User: The target is RelE, the toxin of a bacterial addiction module. The site spans an N-terminal strand, the helices after it and the C-terminal tail.

Target sequence: MSYRIELTENFKKEAKRLIKKYASLRTEILELGKELAENPTTGIPLGNDVYKIRLGVASKNKGKAGGARVITFVKIIDETVYLLSIYSKGEIDSLTDNEIIDLIRDYL

Starting antibody Fv: VH: QVQLVESGGGLIQPGGSLRLSCAVSGFLFLAEAMTWVRQAPGKGLEWVSVIYAGGRTYYADSVVGRFTISRDNSKNTLYLQMNSLRAEDTAVYYCASAGELLNLTNALVYWGQGTLVTVSS VL: DIQMTQSPSTLSASVGDRVTITCRASQSIDDDLAWYQQKPGKAPKLLIYDADTLQSGVPSRFSGSGSGTEFTLTISSLQPDDFATYYCQQDYDYKRLTFGQGTKVDIK

Structure prediction before any mutation:
Amino acid sequence: MSYRIELTENFKKEAKRLIKKYASLRTEILELGKELAENPTTGIPLGNDVYKIRLGVASKNKGKAGGARVITFVKIIDETVYLLSIYSKGEIDSLTDNEIIDLIRDYL
Amino acid sequence: QVQLVESGGGLIQPGGSLRLSCAVSGFLFLAEAMTWVRQAPGKGLEWVSVIYAGGRTYYADSVVGRFTISRDNSKNTLYLQMNSLRAEDTAVYYCASAGELLNLTNALVYWGQGTLVTVSS
Amino acid sequence: DIQMTQSPSTLSASVGDRVTITCRASQSIDDDLAWYQQKPGKAPKLLIYDADTLQSGVPSRFSGSGSGTEFTLTISSLQPDDFATYYCQQDYDYKRLTFGQGTKVDIK
């Protein structure tokens, strides 16, 4: 049984905005979700079961380094990966620890 | 192709219990929120309960403490355990799903046919 | 709870008429509003999500507009298939997905 994937309300809001700019991102998010179900700890660990994933965006004409970032929280006991945030590389470099804590609060 | 099929409805006395099932086929990867919505005869739609992919559940005030939503991912089945049933719980009960992740919405794309629960002396 | 109030409760119209149904939220729900069509003995059918986005397979004579607290469903030229009851639903508060009371569209 694969890990369940849940998009948080914050992630959905951010994703809707980015997809208006970069239409291919819809497909890239779906492919990421399929990967995370099988490999929930994909990405760079940020501590506390939180990961940062570099996501290439074809319609932005950028590879993984210059595309988008997805922040995840892996709740092992529930076999669930929460997609917390998605942002463009040029807009934000990373989230602060307090921002991540705020995003996780409803899912603990 | 997603299909939702409810079962378990019937006639029950006030104070009784009933468990509804919703069989899901064509299950979408990135599992969606699953929802129960009911409709009393001649009345409008009333949201009852939701369970999210991660297992978190929420209930309408009219049913909290009496109804329990759950899911069994190994059987692709959603449940609604209804206890302490009252006449006002008489309704057609629908299971529904928010649909594909790509829509990024909690709006209910897929609906079952409904199952009738009648609570009567 | 966010209360959703539809108006009118019932309307009569002829084939070819332009029909407008209004939904008002008790607080701002951004664009997190869905519209459903229901015919007697059938399950509801999603028409519009995110206030103005047409669900796949829904005829283009249906359109939605609004944001914040006031929303409108419009049928540009009523067809025989459109005589039904219409419901709005907010999904802004993901913990309580409340419906409007419905609007019945009857043949004149």

How should I read the comparisons?

Reply: Every structure and outcome here is predicted by a model, and none is measured. Each candidate adds mutations to the incumbent, the best design so far, and is compared with it. HC and LC mark the binder's heavy and light chains, each numbered sequentially.

User: What does HC R56Y/L102Y do?

Reply: The modelled interaction gets much weaker. In the incumbent, HC Arg56 in CDR-H2 hydrogen-bonds to the backbone of target Asp106 and rests against Tyr107, while HC Leu102 in CDR-H3 contacts target Arg26 and Leu30. The candidate cannot be placed reliably, and neither tyrosine can be blamed alone.

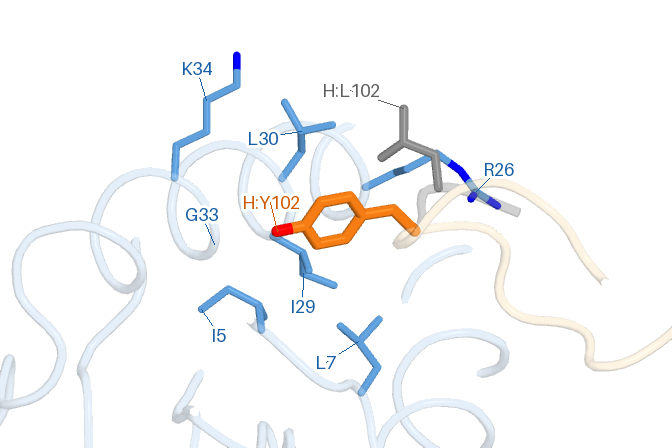
HC L102Y is shown near target Arg26 and Leu30, with the old side chain gray, the new one orange and target residues blue. Dashes in these pictures mark polar contacts in a single prediction; only those that persist from model to model count as bonds in the text.

User: And HC E100Q, in CDR-H3?

Reply: It strengthens the modelled interaction and becomes the incumbent. HC Glu100 has no consistent partner, whereas glutamine lies against target Lys12 and hydrogen-bonds to it. HC Leu30 also gains a backbone bond to target Ile5, though HC Leu104 lets go of target Lys16. A neutral amide may settle here more easily than a charged group that is costly to strip of water.

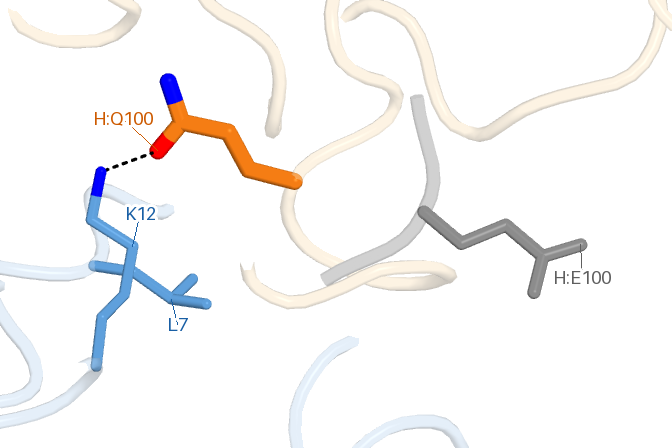
HC E100Q appears beside target Leu7 and Lys12, with the old binder laid onto the new pose.

User: How does HC A31M/R56F fare?

Reply: The predicted interaction is far weaker. HC Ala31 in CDR-H1 normally sits against target Ile5, and HC Arg56 bonds to the backbone of the target's tail. Methionine may crowd the strand, and a phenyl ring cannot supply those bonds, but without a dependable pose both ideas are conjecture.

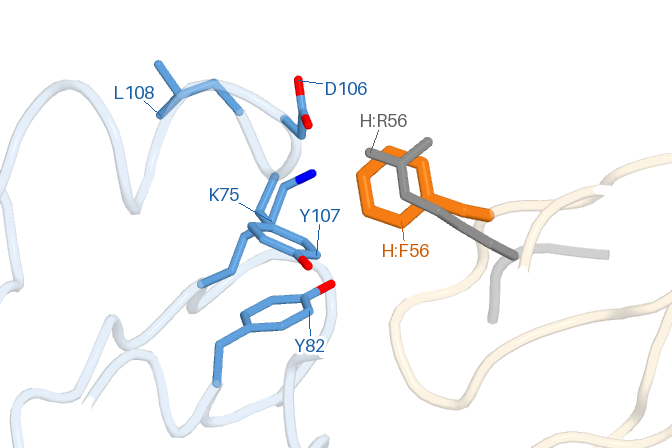
HC R56F is drawn with target Lys75, Asp106 and Tyr107.

User: What about HC L30N/G54H?

Reply: This weakens the modelled interaction greatly. HC His54 in CDR-H2 adds contacts with target Glu6 and Tyr107, but HC Asn30 in CDR-H1 only grazes target Arg4, which leucine leans on. The binder shifts, and HC Gln100 loses its bond to target Lys12. The local gains apparently fail to offset the disturbance.

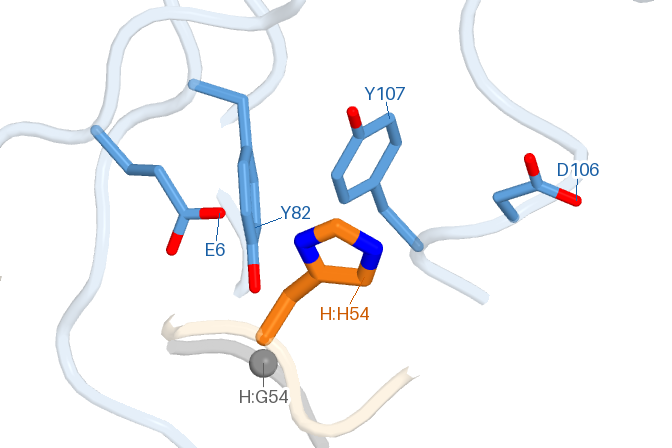
HC G54H is shown by target Glu6 and Tyr107, with the old binder superimposed on the new pose.

User: What happens with HC Y52L/R56S/L101Y?

Reply: A much weaker interaction is predicted. HC position 52 stays marginal to target Glu6, while HC Ser56 loses the tail. In CDR-H3, HC Leu101 nestles among target Leu7, Leu30 and Gly33, and tyrosine keeps only the latter two. The loss at either the tail or this hydrophobic patch could be responsible.

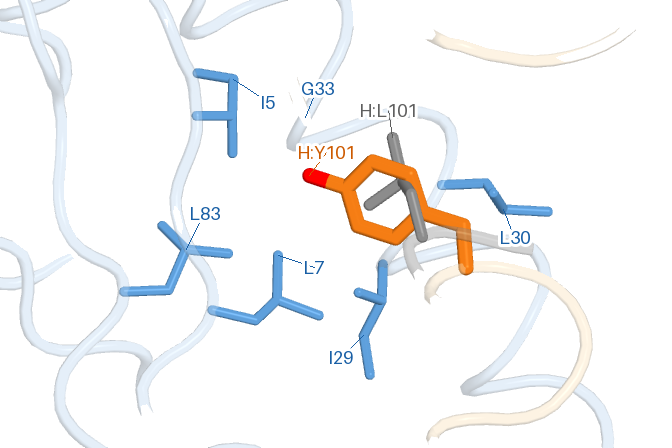
HC L101Y appears among target Leu7, Leu30 and Gly33.

User: And HC L30T alone?

Reply: The modelled interaction gets weaker. Threonine preserves the backbone bond to target Ile5 but gives up leucine's contact with target Arg4. This suggests that the longer nonpolar side chain contributes something beyond the backbone pairing.

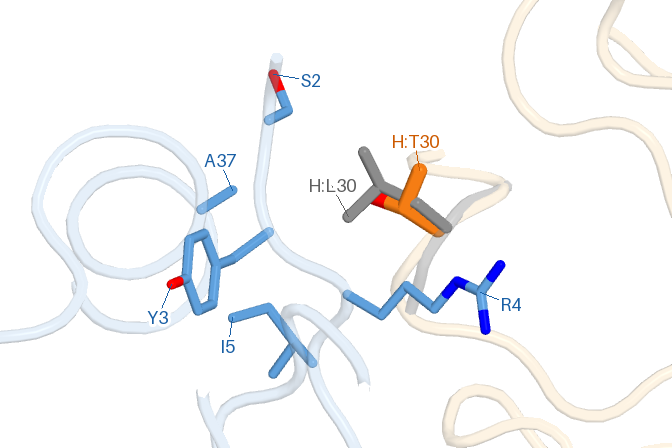
HC L30T is drawn beside target Arg4 and Ile5.

User: What does HC A53H do in CDR-H2?

Reply: It makes the computed interaction far weaker. Alanine fits against target Glu6, whereas histidine meets target Arg4. The bonds from HC Leu30 to target Ile5 and from HC Gln100 to target Lys12 disappear, so the bulky ring may unseat the neighbouring loops.

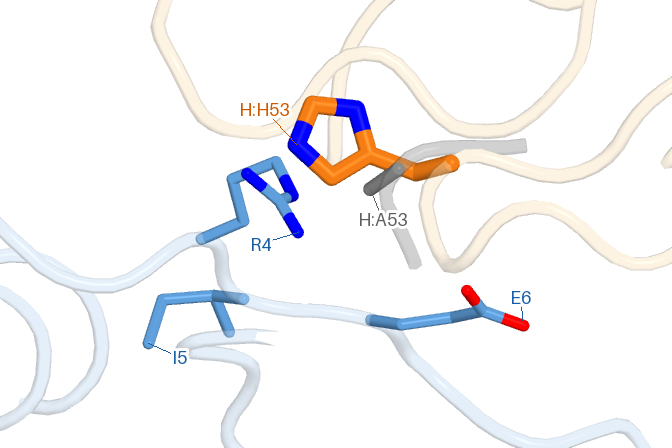
HC A53H is shown along target Arg4, Ile5 and Glu6.

User: How about HC L28K/L101A?

Reply: The modelled interaction weakens sharply. HC Leu28 in CDR-H1 lies against target Lys34, and lysine loses that contact, perhaps through charge repulsion. HC Ala101 only brushes target Leu30, probably leaving the hydrophobic patch underfilled. Their separate costs are unknown.

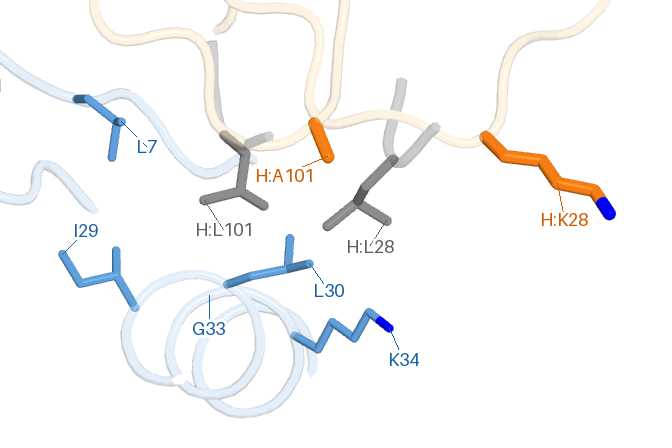
HC L101A and L28K appear with target Leu7, Leu30 and Lys34.

User: And HC A31G/L101I?

Reply: The predicted interaction comes out weaker. Without alanine's methyl group, HC Gly31 scarcely reaches target Ile5. HC Ile101 retains target Leu7 but trades Leu30 and Gly33 for Ile5, and HC Gln100 loses its bond to target Lys12. Shape may matter here as well as hydrophobicity.

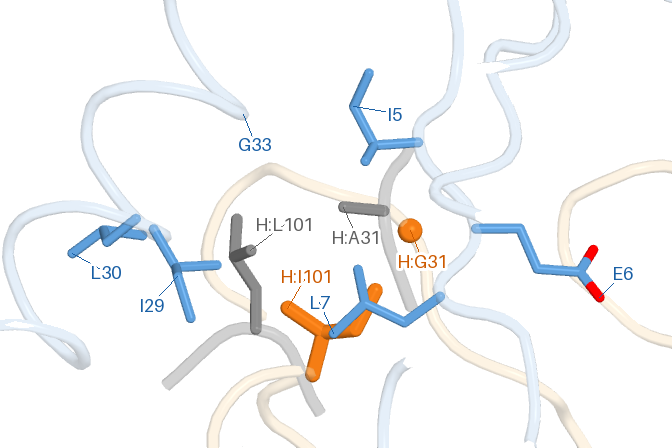
HC L101I and A31G are drawn near target Ile5, Leu7 and Leu30.

User: What comes of HC L28M/A98S with LC D32N?

Reply: The modelled interaction gets stronger, and all three mutations join the incumbent. HC Met28 rests on target Lys34 just as leucine does. Neither HC position 98 in CDR-H3 nor LC position 32 in CDR-L1 holds a lasting target contact before or after, so the contacts leave the gain unexplained.

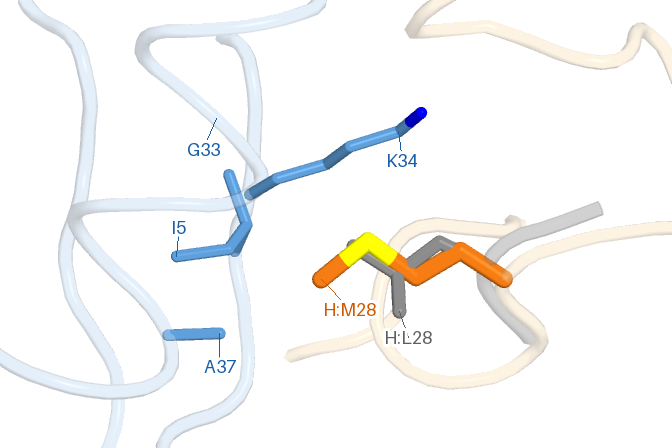
HC L28M is shown beside target Gly33, Lys34 and Ala37.

User: What about HC R56K/T105A?

Reply: The result is a far weaker modelled interaction. HC Arg56 bonds to the backbones of target Asp106 and Leu108 and lies against Tyr107, while lysine merely skims Asp106. HC position 105 in CDR-H3 hardly meets target Lys12 either way. Losing arginine's flat, hydrogen-bonding tip is the likelier cause, although the candidate does not isolate it.

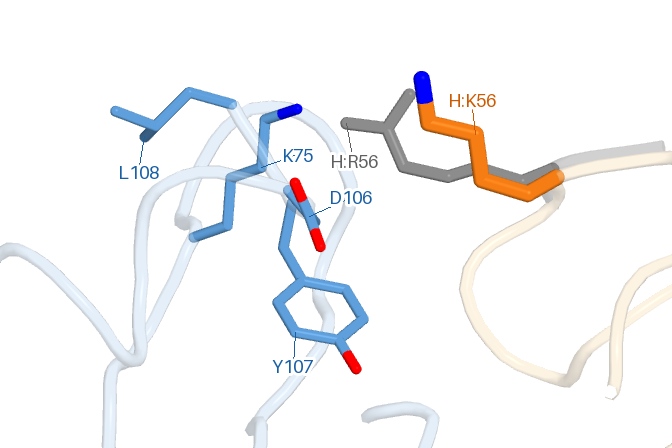
HC R56K appears with target Asp106, Tyr107 and Leu108.

User: How does HC L30G/R56I/N103F compare?

Reply: Its predicted interaction is much weaker. It removes the side chains that meet target Arg4 and the tail, and puts a ring at HC position 103, on the fringe of target Arg26. No trustworthy arrangement emerges, so the new contacts are unknown.

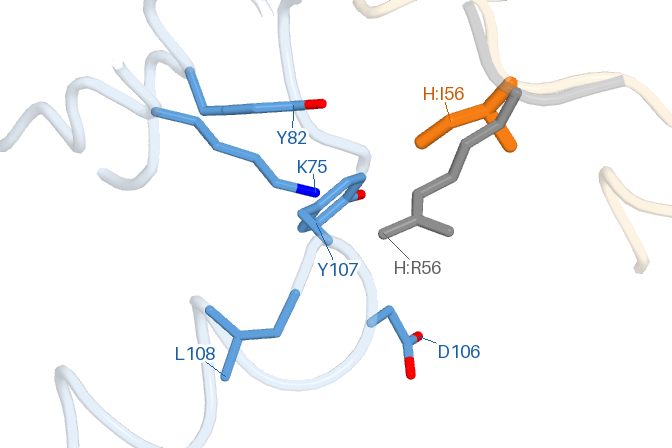
HC R56I is drawn near target Asp106 and Tyr107, with the candidate laid onto the incumbent's pose.

User: And HC L102K?

Reply: That weakens the modelled interaction. The backbone bond to target Arg26 survives, so the contacts offer no clear cause. A positive charge near that arginine may be unfavorable.

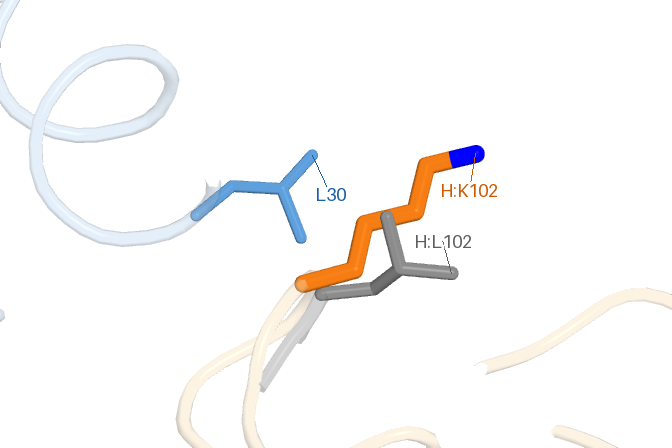
HC L102K is shown beside target Leu30.

User: What does HC A53P/L102E do?

Reply: The modelled interaction grows stronger, making this the incumbent. HC Pro53 keeps alanine's contact with target Glu6, adds Ile5 and bonds through its backbone to Arg4. HC Glu102 retains the backbone bond to target Arg26, and HC Leu104 gains contacts with target Lys12 and Lys16. Proline may stiffen its loop and glutamate may suit the nearby positive charge, but neither can take sole credit.

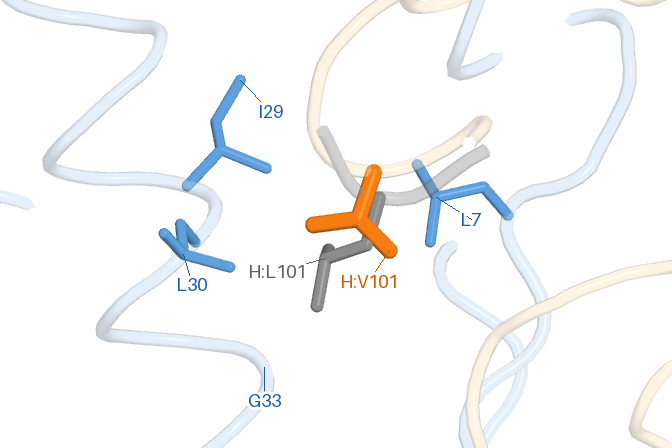
HC L101V, a separate candidate, is drawn with target Leu7, Leu30 and Gly33.

User: HC L101V belongs just before HC A53P/L102E in the order. How does it compare with the incumbent that still has HC Ala53 and Leu102?

Reply: Its modelled interaction is far weaker. Valine keeps target Leu30 but loses Leu7 and Gly33, and HC Leu30 comes away from target Arg4. It seems too short to span the patch, so HC Leu101 carries forward into the A53P/L102E candidate.

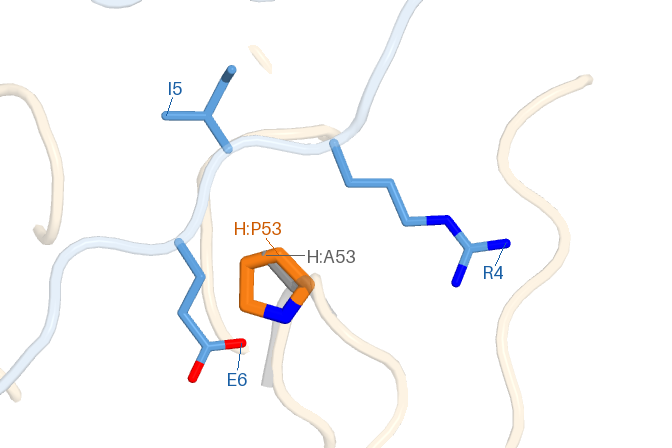
HC A53P appears along target Arg4, Ile5 and Glu6.

User: With HC A53P/L102E in place, what about HC L30N/L104G?

Reply: The computed interaction becomes much weaker. HC Asn30 keeps target Arg4 and Ile5 and adds a bond to the backbone of Tyr3. HC Gly104, however, gives up leucine's hold on target Lys12 and Lys16, and HC Leu101 loses target Leu7. A looser CDR-H3 is plausible, though both mutations may contribute.

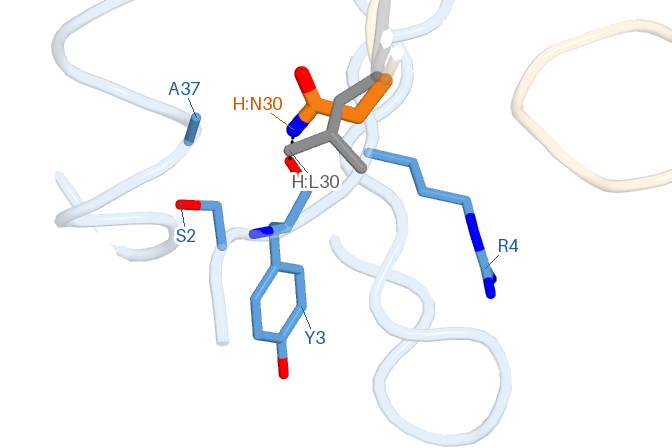
HC L30N is shown with target Tyr3 and Arg4.

User: Which design is best overall?

Reply: It carries HC L28M/A53P/A98S/E100Q/L102E and LC D32N, and its modelled interaction is far stronger than the starting design's, with a confidently predicted interface.

Its sequence: VH: QVQLVESGGGLIQPGGSLRLSCAVSGFMFLAEAMTWVRQAPGKGLEWVSVIYPGGRTYYADSVVGRFTISRDNSKNTLYLQMNSLRAEDTAVYYCASSGQLENLTNALVYWGQGTLVTVSS VL: DIQMTQSPSTLSASVGDRVTITCRASQSIDDNLAWYQQKPGKAPKLLIYDADTLQSGVPSRFSGSGSGTEFTLTISSLQPDDFATYYCQQDYDYKRLTFGQGTKVDIK

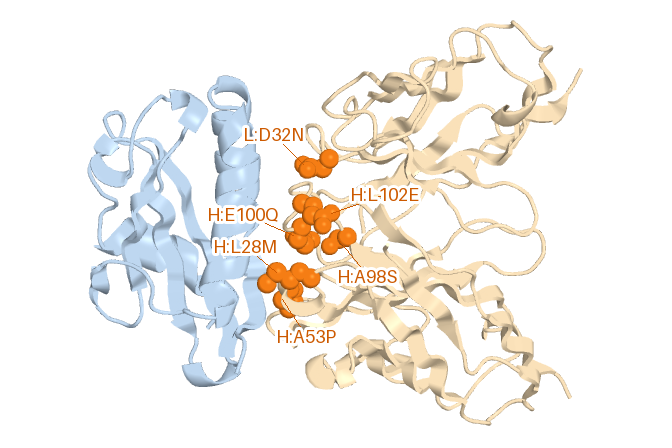
The whole complex shows the target in pale blue and the binder in pale orange, with mutated side chains as orange spheres.

User: What does this target want from a binder?

Reply: Along the target's strand, the predictions favor backbone bonds from HC Leu30, Pro53 and Gly54, with a compact side chain at HC position 53. At the tail they favor HC Arg56, though every replacement comes with other mutations.

On the helices, they favor HC Leu101 in the hydrophobic patch, nonpolar HC Met28 and Leu104 against the target's lysines, and the amides of HC Gln100 and Asn106 bonding to target Lys12. HC Glu102 meets target Arg26, LC Asp50 forms a salt bridge with target Lys16, and LC Tyr94 rests on target Glu9.

They argue against histidine at HC position 53, lysine at HC position 102, shorter side chains at HC positions 30 and 101, and new contacts that displace established ones.